The binder covers a surface of the target, a Uma2 family endonuclease from a Hyphomicrobiales bacterium, that runs from the N-terminal loop across a short helix to the exposed edge of a β-strand. The binder itself is a 63-residue minibinder, mostly strands with one helix. All the structures and binding outcomes here come from computation, and none has been measured.

Target sequence: MNTPAKLAASHLLTEEQYHILLRTRPEEERWQLIDGVAVMMPPPTLRHQKISGNLFRLLSNAVDATRPDLAVLYESGLRIEGLPAFLPVPDLLVVDTPVGEGSYADRFYLTAEILSDSNTEEYISLKVQRYAQHPDNLHSLIVSQREICVEVWSRAKDWKGFVLRSADDLLELPEFGFRRELRDLYRGTPLA

Starting binder: MARVRWINGDPRELSEAISAGDVDEILLETRDDDGNTLLIPLKRDPETGVWTARLAEVREAVQ

In silico complex, binder last:
């Protein structure tokens, strides 16, 4: 393998350059753009998928019942005005209905991330910090797949994190009529 | 030591290099919409296995 002449410097990607990268990649690769760095997300585990699916179903039922003006999306990208090099793909997203024709949500009311082994604490902290900058976002959830643990970051609490660690702890998202014990998120996994 | 592979923009070659697990760094060459060359180094983090990509400065060696 031959490398071209010495590369001068490593720079950050613009959104446009990121999309050019994506056009070279097969659709099964899952990418996101985090402060100008493109990151390939690893394939999710079955446990990740089970937890994500539980939360999607439970949250969608609550949203459909109490906020029919909203919808829950999975694995959908978002944008935040003023952060052009930040195009993450959270596991779940709550948005307005009907949804638009584009690939990115410009307005959202909740993000949820089910952690994988590839996420670092700093990486997740950065995402939460950026999600808090969106004026309409009400909650960002960080859900562990390794133990029963949910971090809740909420606008109503000035974006101070709160941690739920017991199977019978209540996750409450009153804006969506959602109230469930953590065990319901973990049902069908070894953690239950 | 990092293992490096030069990939001239073919998506199948890049996917094969990543899947083979024989390389830790790949230099993708492609073009933007104006026809300018983009060099995009991809690196695998040895601790996490996660691939990331950044932009390299566009310079060609002068022969």
């Amino acid at each position: 393998m031959n490398t071209p002449a010495k590369l001068a410097a490593s720079h950050l990607l613009t959104e446009e350059q990121y999309h050019i990268l994506l056009r070279t990649r097969p659709e099964e690769e899952r990418w996101q753009l985090i402060d100008g760095v493109a990151v390939m997300m690893p394939p999710p585990t079955l446990r990740h998928q089970k937890i994500s699916g539980n939360l999607f179903r439970l949250l969608s039922n609550a949203v459909d019942a109490t906020r029919p003006d909203l919808a829950v999306l999975y694995e959908s990208g978002l944008r935040i005005e003023g952060l052009p090099a930040f195009l993450p793909v959270p596991d779940l997203l709550v948005v307005d209905t009907p949804v638009g024709e584009g690939s990115y949500a410009d307005r959202f009311y909740l993000t949820a991330e089910i952690l994988s082994d590839s996420n670092t604490e700093e990486y997740i902290s950065l995402k939460v910090q950026r999600y808090a900058q969106h004026p309409d976002n009400l909650h960002s959830l960080i859900v562990s797949q390794r133990e029963i643990c949910v971090e809740v970051w909420s606008r109503a609490k000035d974006w101070k994190g709160f941690v739920l660690r017991s199977a019978d702890d209540l996750l409450e998202l009153p804006e969506f009529g959602f109230r469930r014990e953590l065990r319901d998120l973990y049902r069908g996994t070894p953690l239950a | 030591m990092a293992r490096v592979r030069w990939i001239n923009g073919d998506p199948r070659e890049l996917s094969e290099a990543i899947s083979a697990g024989d390389v830790d760094e790949i230099l993708l060459e492609t073009r933007d919409d104006d026809g300018n060359t983009l060099l995009i180094p991809l690196k695998r983090d040895p601790e996490t296995g996660v691939w990331t990509a950044r932009l390299a400065e566009v310079r060609e060696a002068v022969q």

## Round 1: W51R

Variant W51R, modelled against the target, shows a large loss in affinity. Binder W51 lies in strand 4, where its backbone hydrogen-bonds to target M40 and its ring packs against the same residue. With arginine, no reliable pose emerges. Arginine could make the same backbone bond, so the likely problem is trading a broad aromatic face, well suited to methionine, for a flexible charged chain. We keep the tryptophan.

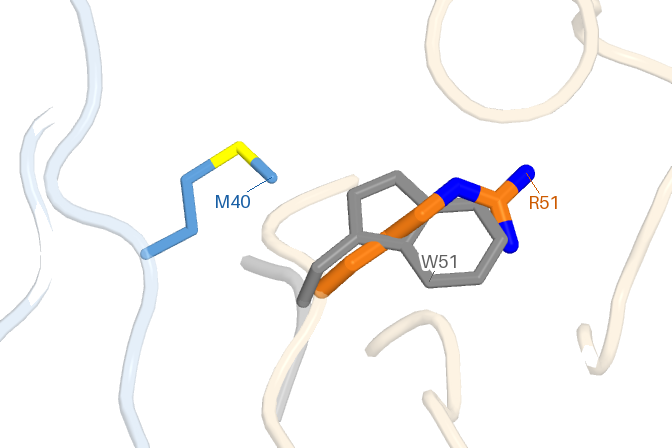
W51R beside target M40, with the variant overlaid on the earlier pose, the old side chain gray, the new one orange and the target blue. Throughout, dashed lines are the polar contacts of just the one model drawn; the discussion ignores those that don't recur across predictions.

## Round 2: A53G

Once A53G is made, the predicted interaction is severely undermined. Further along strand 4, binder A53 pairs its backbone with target A38 and rests its methyl on target W31. The glycine variant cannot be placed with confidence. Removing the methyl probably leaves a gap and loosens a strand that must stay extended to pair, so alanine stays.

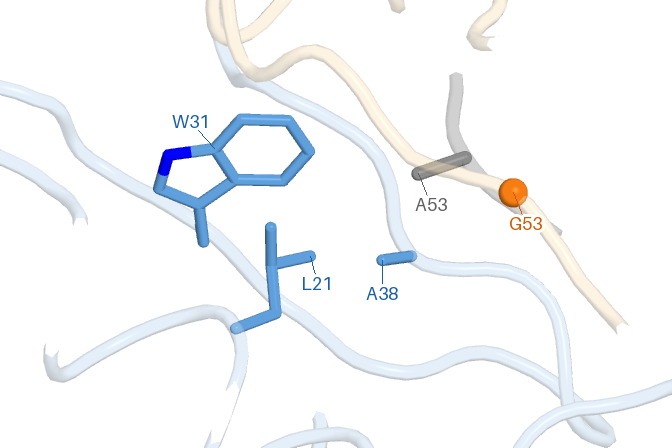
A53G overlaid on the earlier pose, with target L21, W31 and A38.

## Round 3: L38N

The L38N variant is expected to bind far worse, and is dropped. Binder L38, in strand 3, lies against Q17 and I20 on the target helix, whereas the asparagine variant has no convincing docked position. A shorter, polar amide is presumably a poor cover for the hydrocarbon of I20.

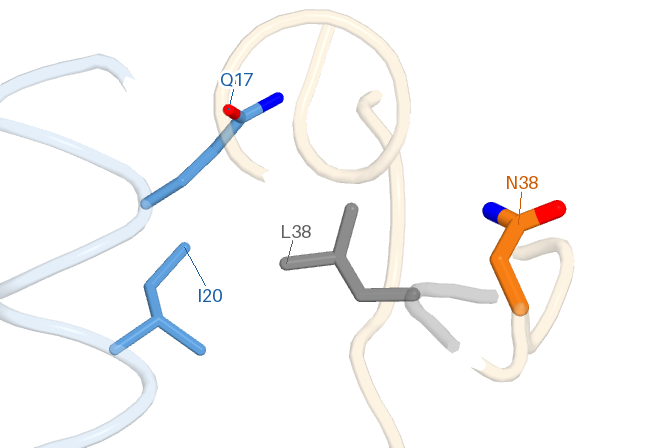
L38N overlaid on the earlier pose, with target Q17 and I20.

## Round 4: L39D

For L39D, the prediction is a loss in affinity. Binder L39 only grazes target L7, and aspartate makes no consistent contact at all. Elsewhere, binder W6 comes off target P4 and binder P11 off target T24. Those more distant losses suggest that a charge here disturbs how the binder sits, and the leucine is retained.

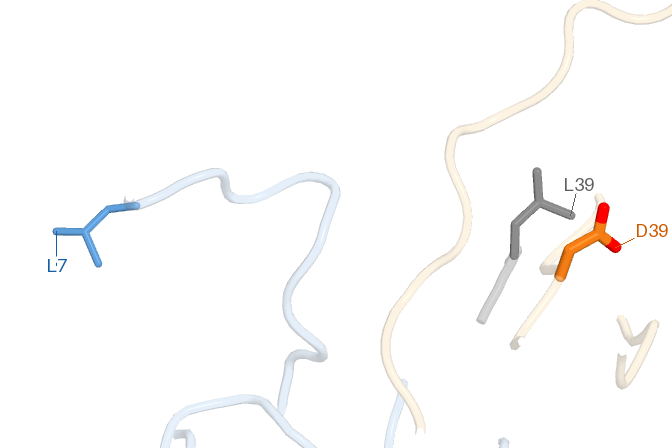
L39D near target L7.

## Round 5: L55I

With L55I, the modelled interaction stays about as it is in the running best. Binder L55, in the loop after strand 4, makes a backbone hydrogen bond to target H11 and packs against H11, L13 and Q17. Isoleucine does all of this too, and binder L39 settles onto target L7. The site seems to accept either aliphatic shape, and with nothing gained we keep leucine.

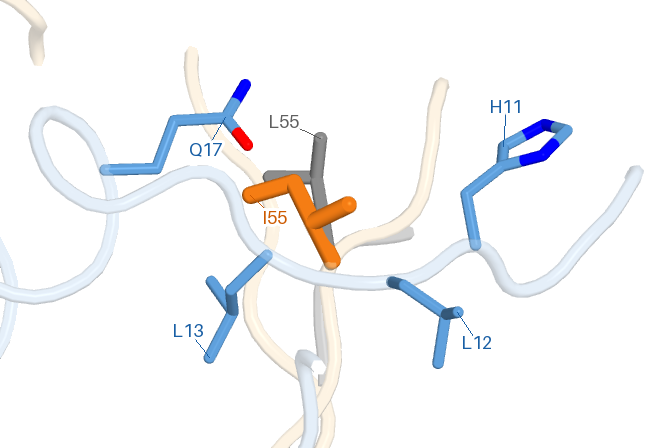
L55I among target H11, L12, L13 and Q17.

## Round 6: V50T

The V50T variant is predicted to bind worse. Binder V50, in strand 4, packs against target S118; threonine merely brushes S118, M40 and P42. The two side chains are nearly the same shape, so the cost probably comes from putting a hydroxyl in place of a methyl beside methionine and proline. Valine remains.

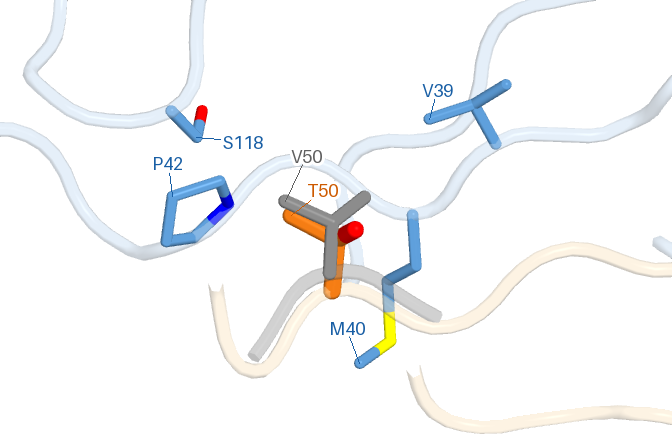
V50T with target V39, M40, P42 and S118.

## Round 7: R31P

Variant R31P gives a large computed loss in affinity. Binder R31 hardly reaches target I20, yet the proline variant yields no trustworthy pose. So slight a contact cannot easily explain that. More likely, proline, with its restricted backbone and missing amide hydrogen, disrupts the binder's own strand 2. The replacement is discarded.

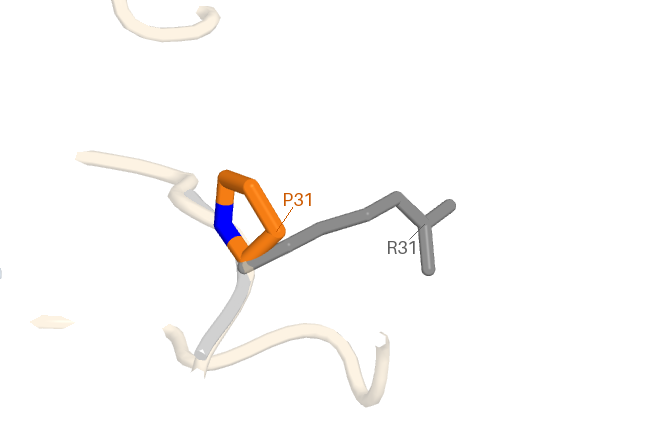
R31P overlaid on the earlier pose, with no target residue near enough to draw.

## Round 8: L55P

Once L55P is made, the predicted interaction is badly weakened. Leucine's backbone bond to target H11 and its packing on H11, L13 and Q17 give way to an uncertain pose. Since isoleucine is tolerated here, I suspect proline both lacks the reach to cover this patch and constrains the loop. The starting design is still the running best.

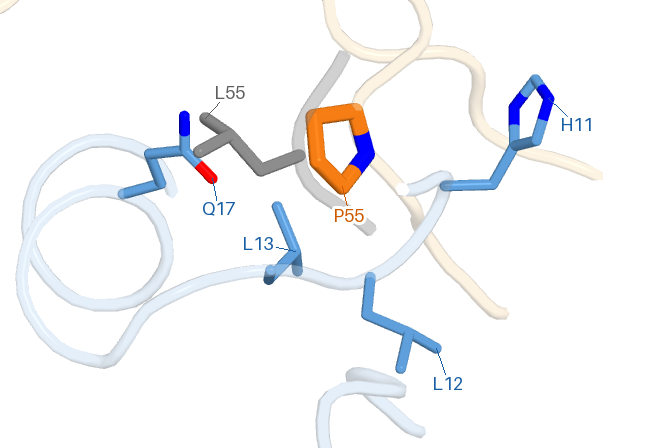
L55P with target H11, L12, L13 and Q17.

## Round 9: E57F

The E57F variant is expected to bind better. In binder strand 5, glutamate lies against target A8 and H11, while phenylalanine packs on target L7, a natural partner for a nonpolar ring. The neighbourhood rearranges too: binder V58 gains a backbone hydrogen bond to target K6, and binder L55 picks up target A8 while losing both its bond and its packing with H11. Binder W6 also leaves target P4.

The gain may come from the ring, the new backbone pairing or both, and evidently the H11 bond can be given up. E57F becomes the running best.

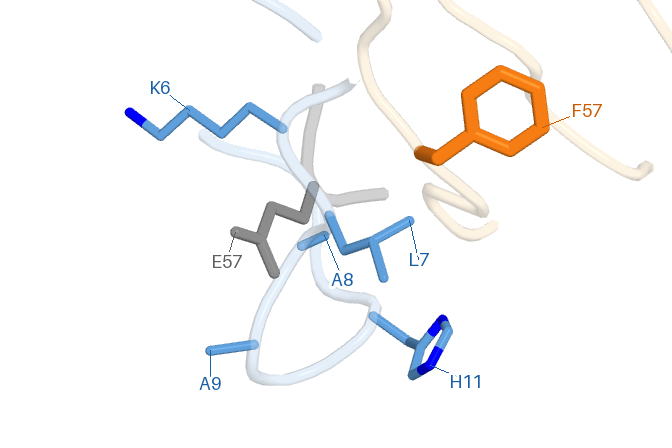
E57F with target K6, L7, A8, A9 and H11.

## Round 10: A53L

Adding A53L brings a large predicted loss in affinity. In the running best, binder A53 still pairs with the backbone of target A38, but with leucine the complex has no dependable pose. The larger side chain probably crowds the target and prevents the strands from closing. Taken with glycine, this suggests a space that fits a methyl and little more, so A53 stays.

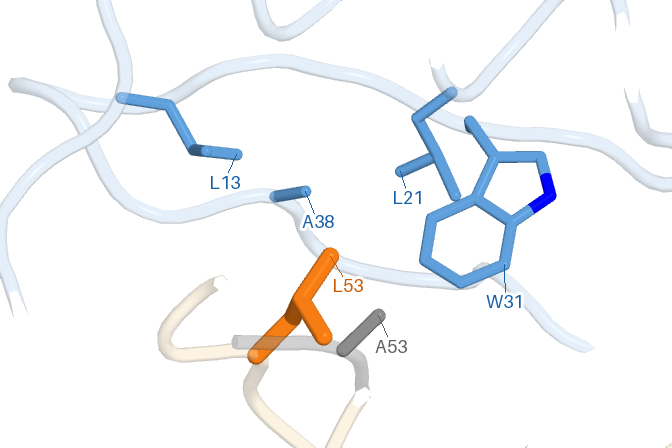
A53L with target L13, L21, W31 and A38.

## Round 11: L28F

With L28F, the modelled interaction is greatly strengthened. Leucine at this position in binder strand 2 packs against target T24. Phenylalanine keeps that contact and extends to target L21. The broader ring plausibly buries more of the nonpolar face of the target helix. The running best now carries E57F+L28F.

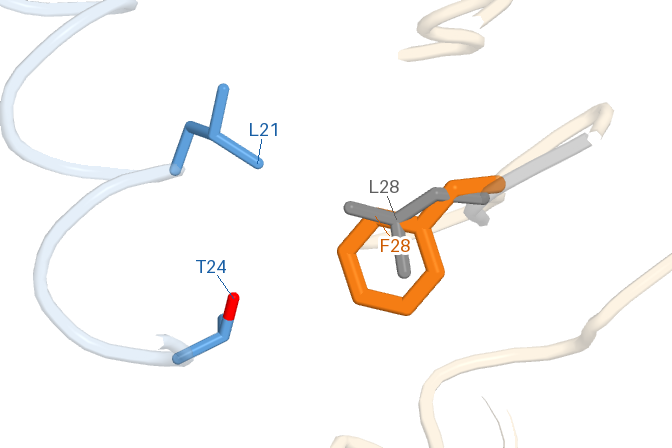
L28F against target L21 and T24.

## Round 12: V50I

The V50I variant is predicted to bind about equally well. In the current pose, binder V50 only skims target V39, M40, P42 and S118, and isoleucine packs more firmly on P42 and S118. The extra contact brings no clear benefit, so valine stays. Alongside threonine, this suggests that being nonpolar matters more here than a small increase in size.

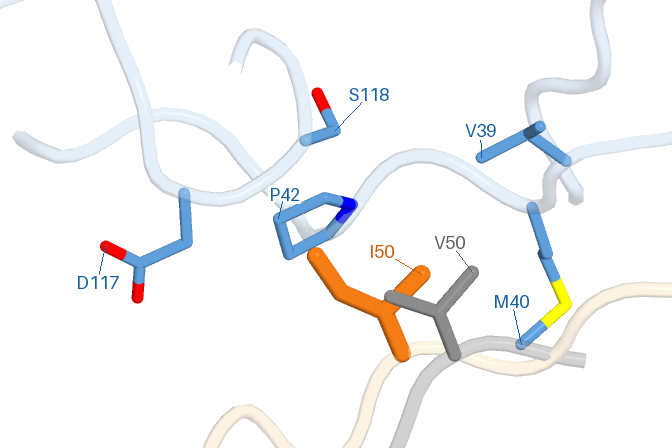
V50I with target V39, M40, P42, D117 and S118.

## Round 13: S15T

Variant S15T shows essentially no change in computed affinity. S15, on the binder's helix, hydrogen-bonds to target R25, and threonine keeps that bond. Either hydroxyl appears to serve, with the added methyl making little difference, and serine is kept.

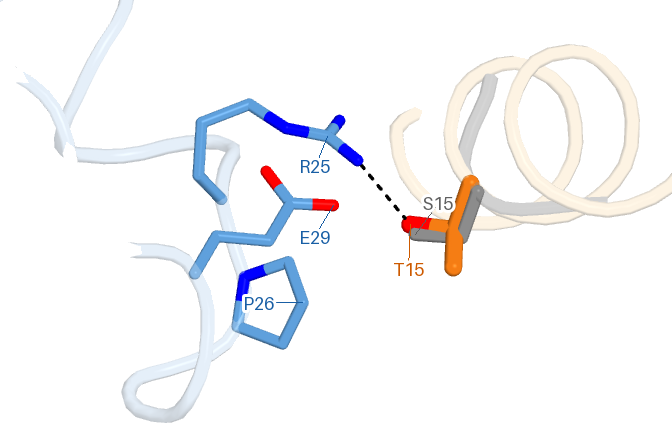
S15T with target R25, P26 and E29.

## Round 14: F28Y

Once F28Y is made, the predicted interaction is sharply undermined. Tyrosine packs on target L21 and T24 just as phenylalanine does. Binder P11 gains a backbone hydrogen bond to target R25 and binder I18 reaches target M40, while binder L55 loses target L13. These contacts do not account for so large a drop. One possibility is that the hydroxyl is buried without a partner, a cost neither leucine nor phenylalanine would pay. We keep F28.

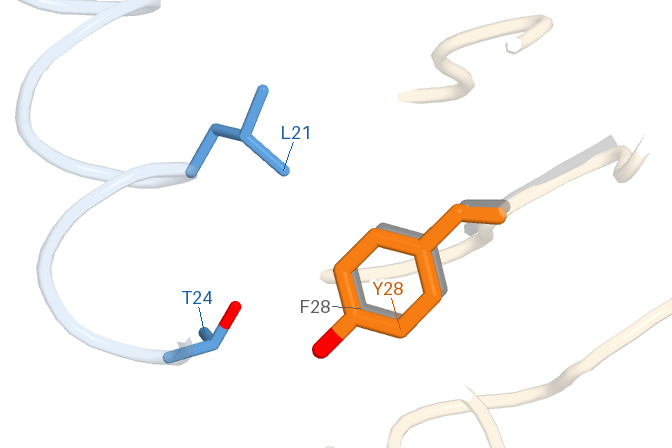
F28Y against target L21 and T24.

## Round 15: A56S

The A56S variant is expected to bind far worse. Binder A56, in strand 5, lightly touches target L7 and A8, whereas serine hydrogen-bonds to target Q17. The contacts of binder P11 with target R25 and binder I18 with target M40 appear here too. Again the contacts leave the loss unexplained, although the new bond may not repay stripping water from a hydroxyl in tight quarters. Alanine stays.

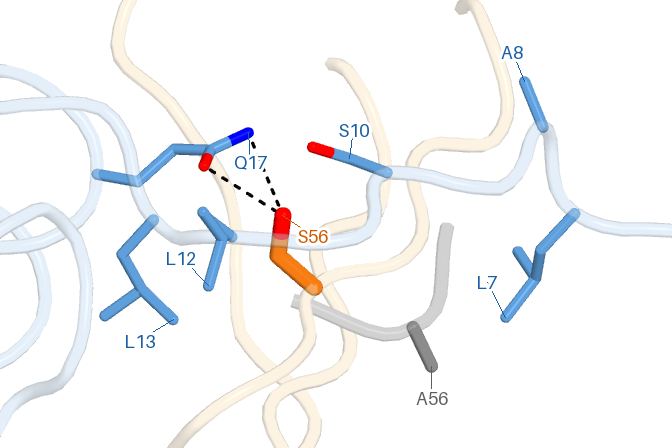
A56S with target L7, A8, S10, L12, L13 and Q17.

## What the target wants

The best design overall is E57F+L28F, which has a confidently modelled interface and is predicted to bind far better than the start.

Final binder: MARVRWINGDPRELSEAISAGDVDEILFETRDDDGNTLLIPLKRDPETGVWTARLAFVREAVQ

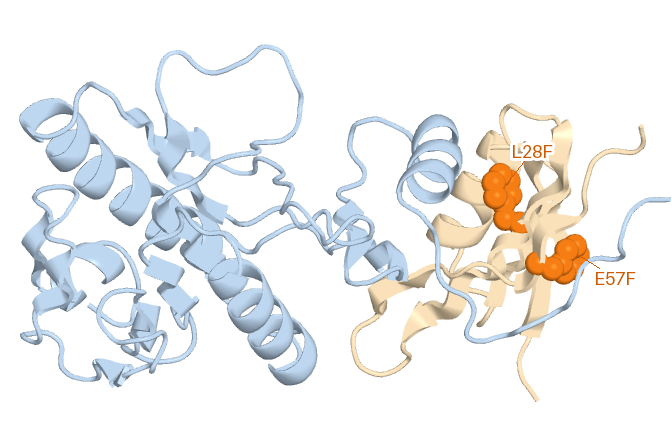
The whole final complex, with the target pale blue, the binder pale orange and the side chains that differ from the start as orange spheres.

The predictions favor a binder that pairs a strand with the target's edge and surrounds it with well-fitted nonpolar side chains. Binder W51 and A53 provide the backbone pairing with target M40 and A38, with a broad aromatic at 51 and alanine, neither smaller nor much larger, at 53. The target helix is best covered by phenylalanine at binder position 28, over L21 and T24, and leucine at 38, over Q17 and I20. Phenylalanine at binder 57 suits target L7.

There is some latitude at binder positions 55 (leucine or isoleucine), 50 (valine or isoleucine) and 15 (serine or threonine, bonding to target R25). Binder D33 also keeps a salt bridge to target R23, though no round tests its worth.

The models disfavor charge at binder positions 39 and 51, an amide at 38, added hydroxyls at 28, 50 and 56, and proline at 31 or 55. On this surface, a new hydrogen bond or extra contact does not by itself mean better predicted binding.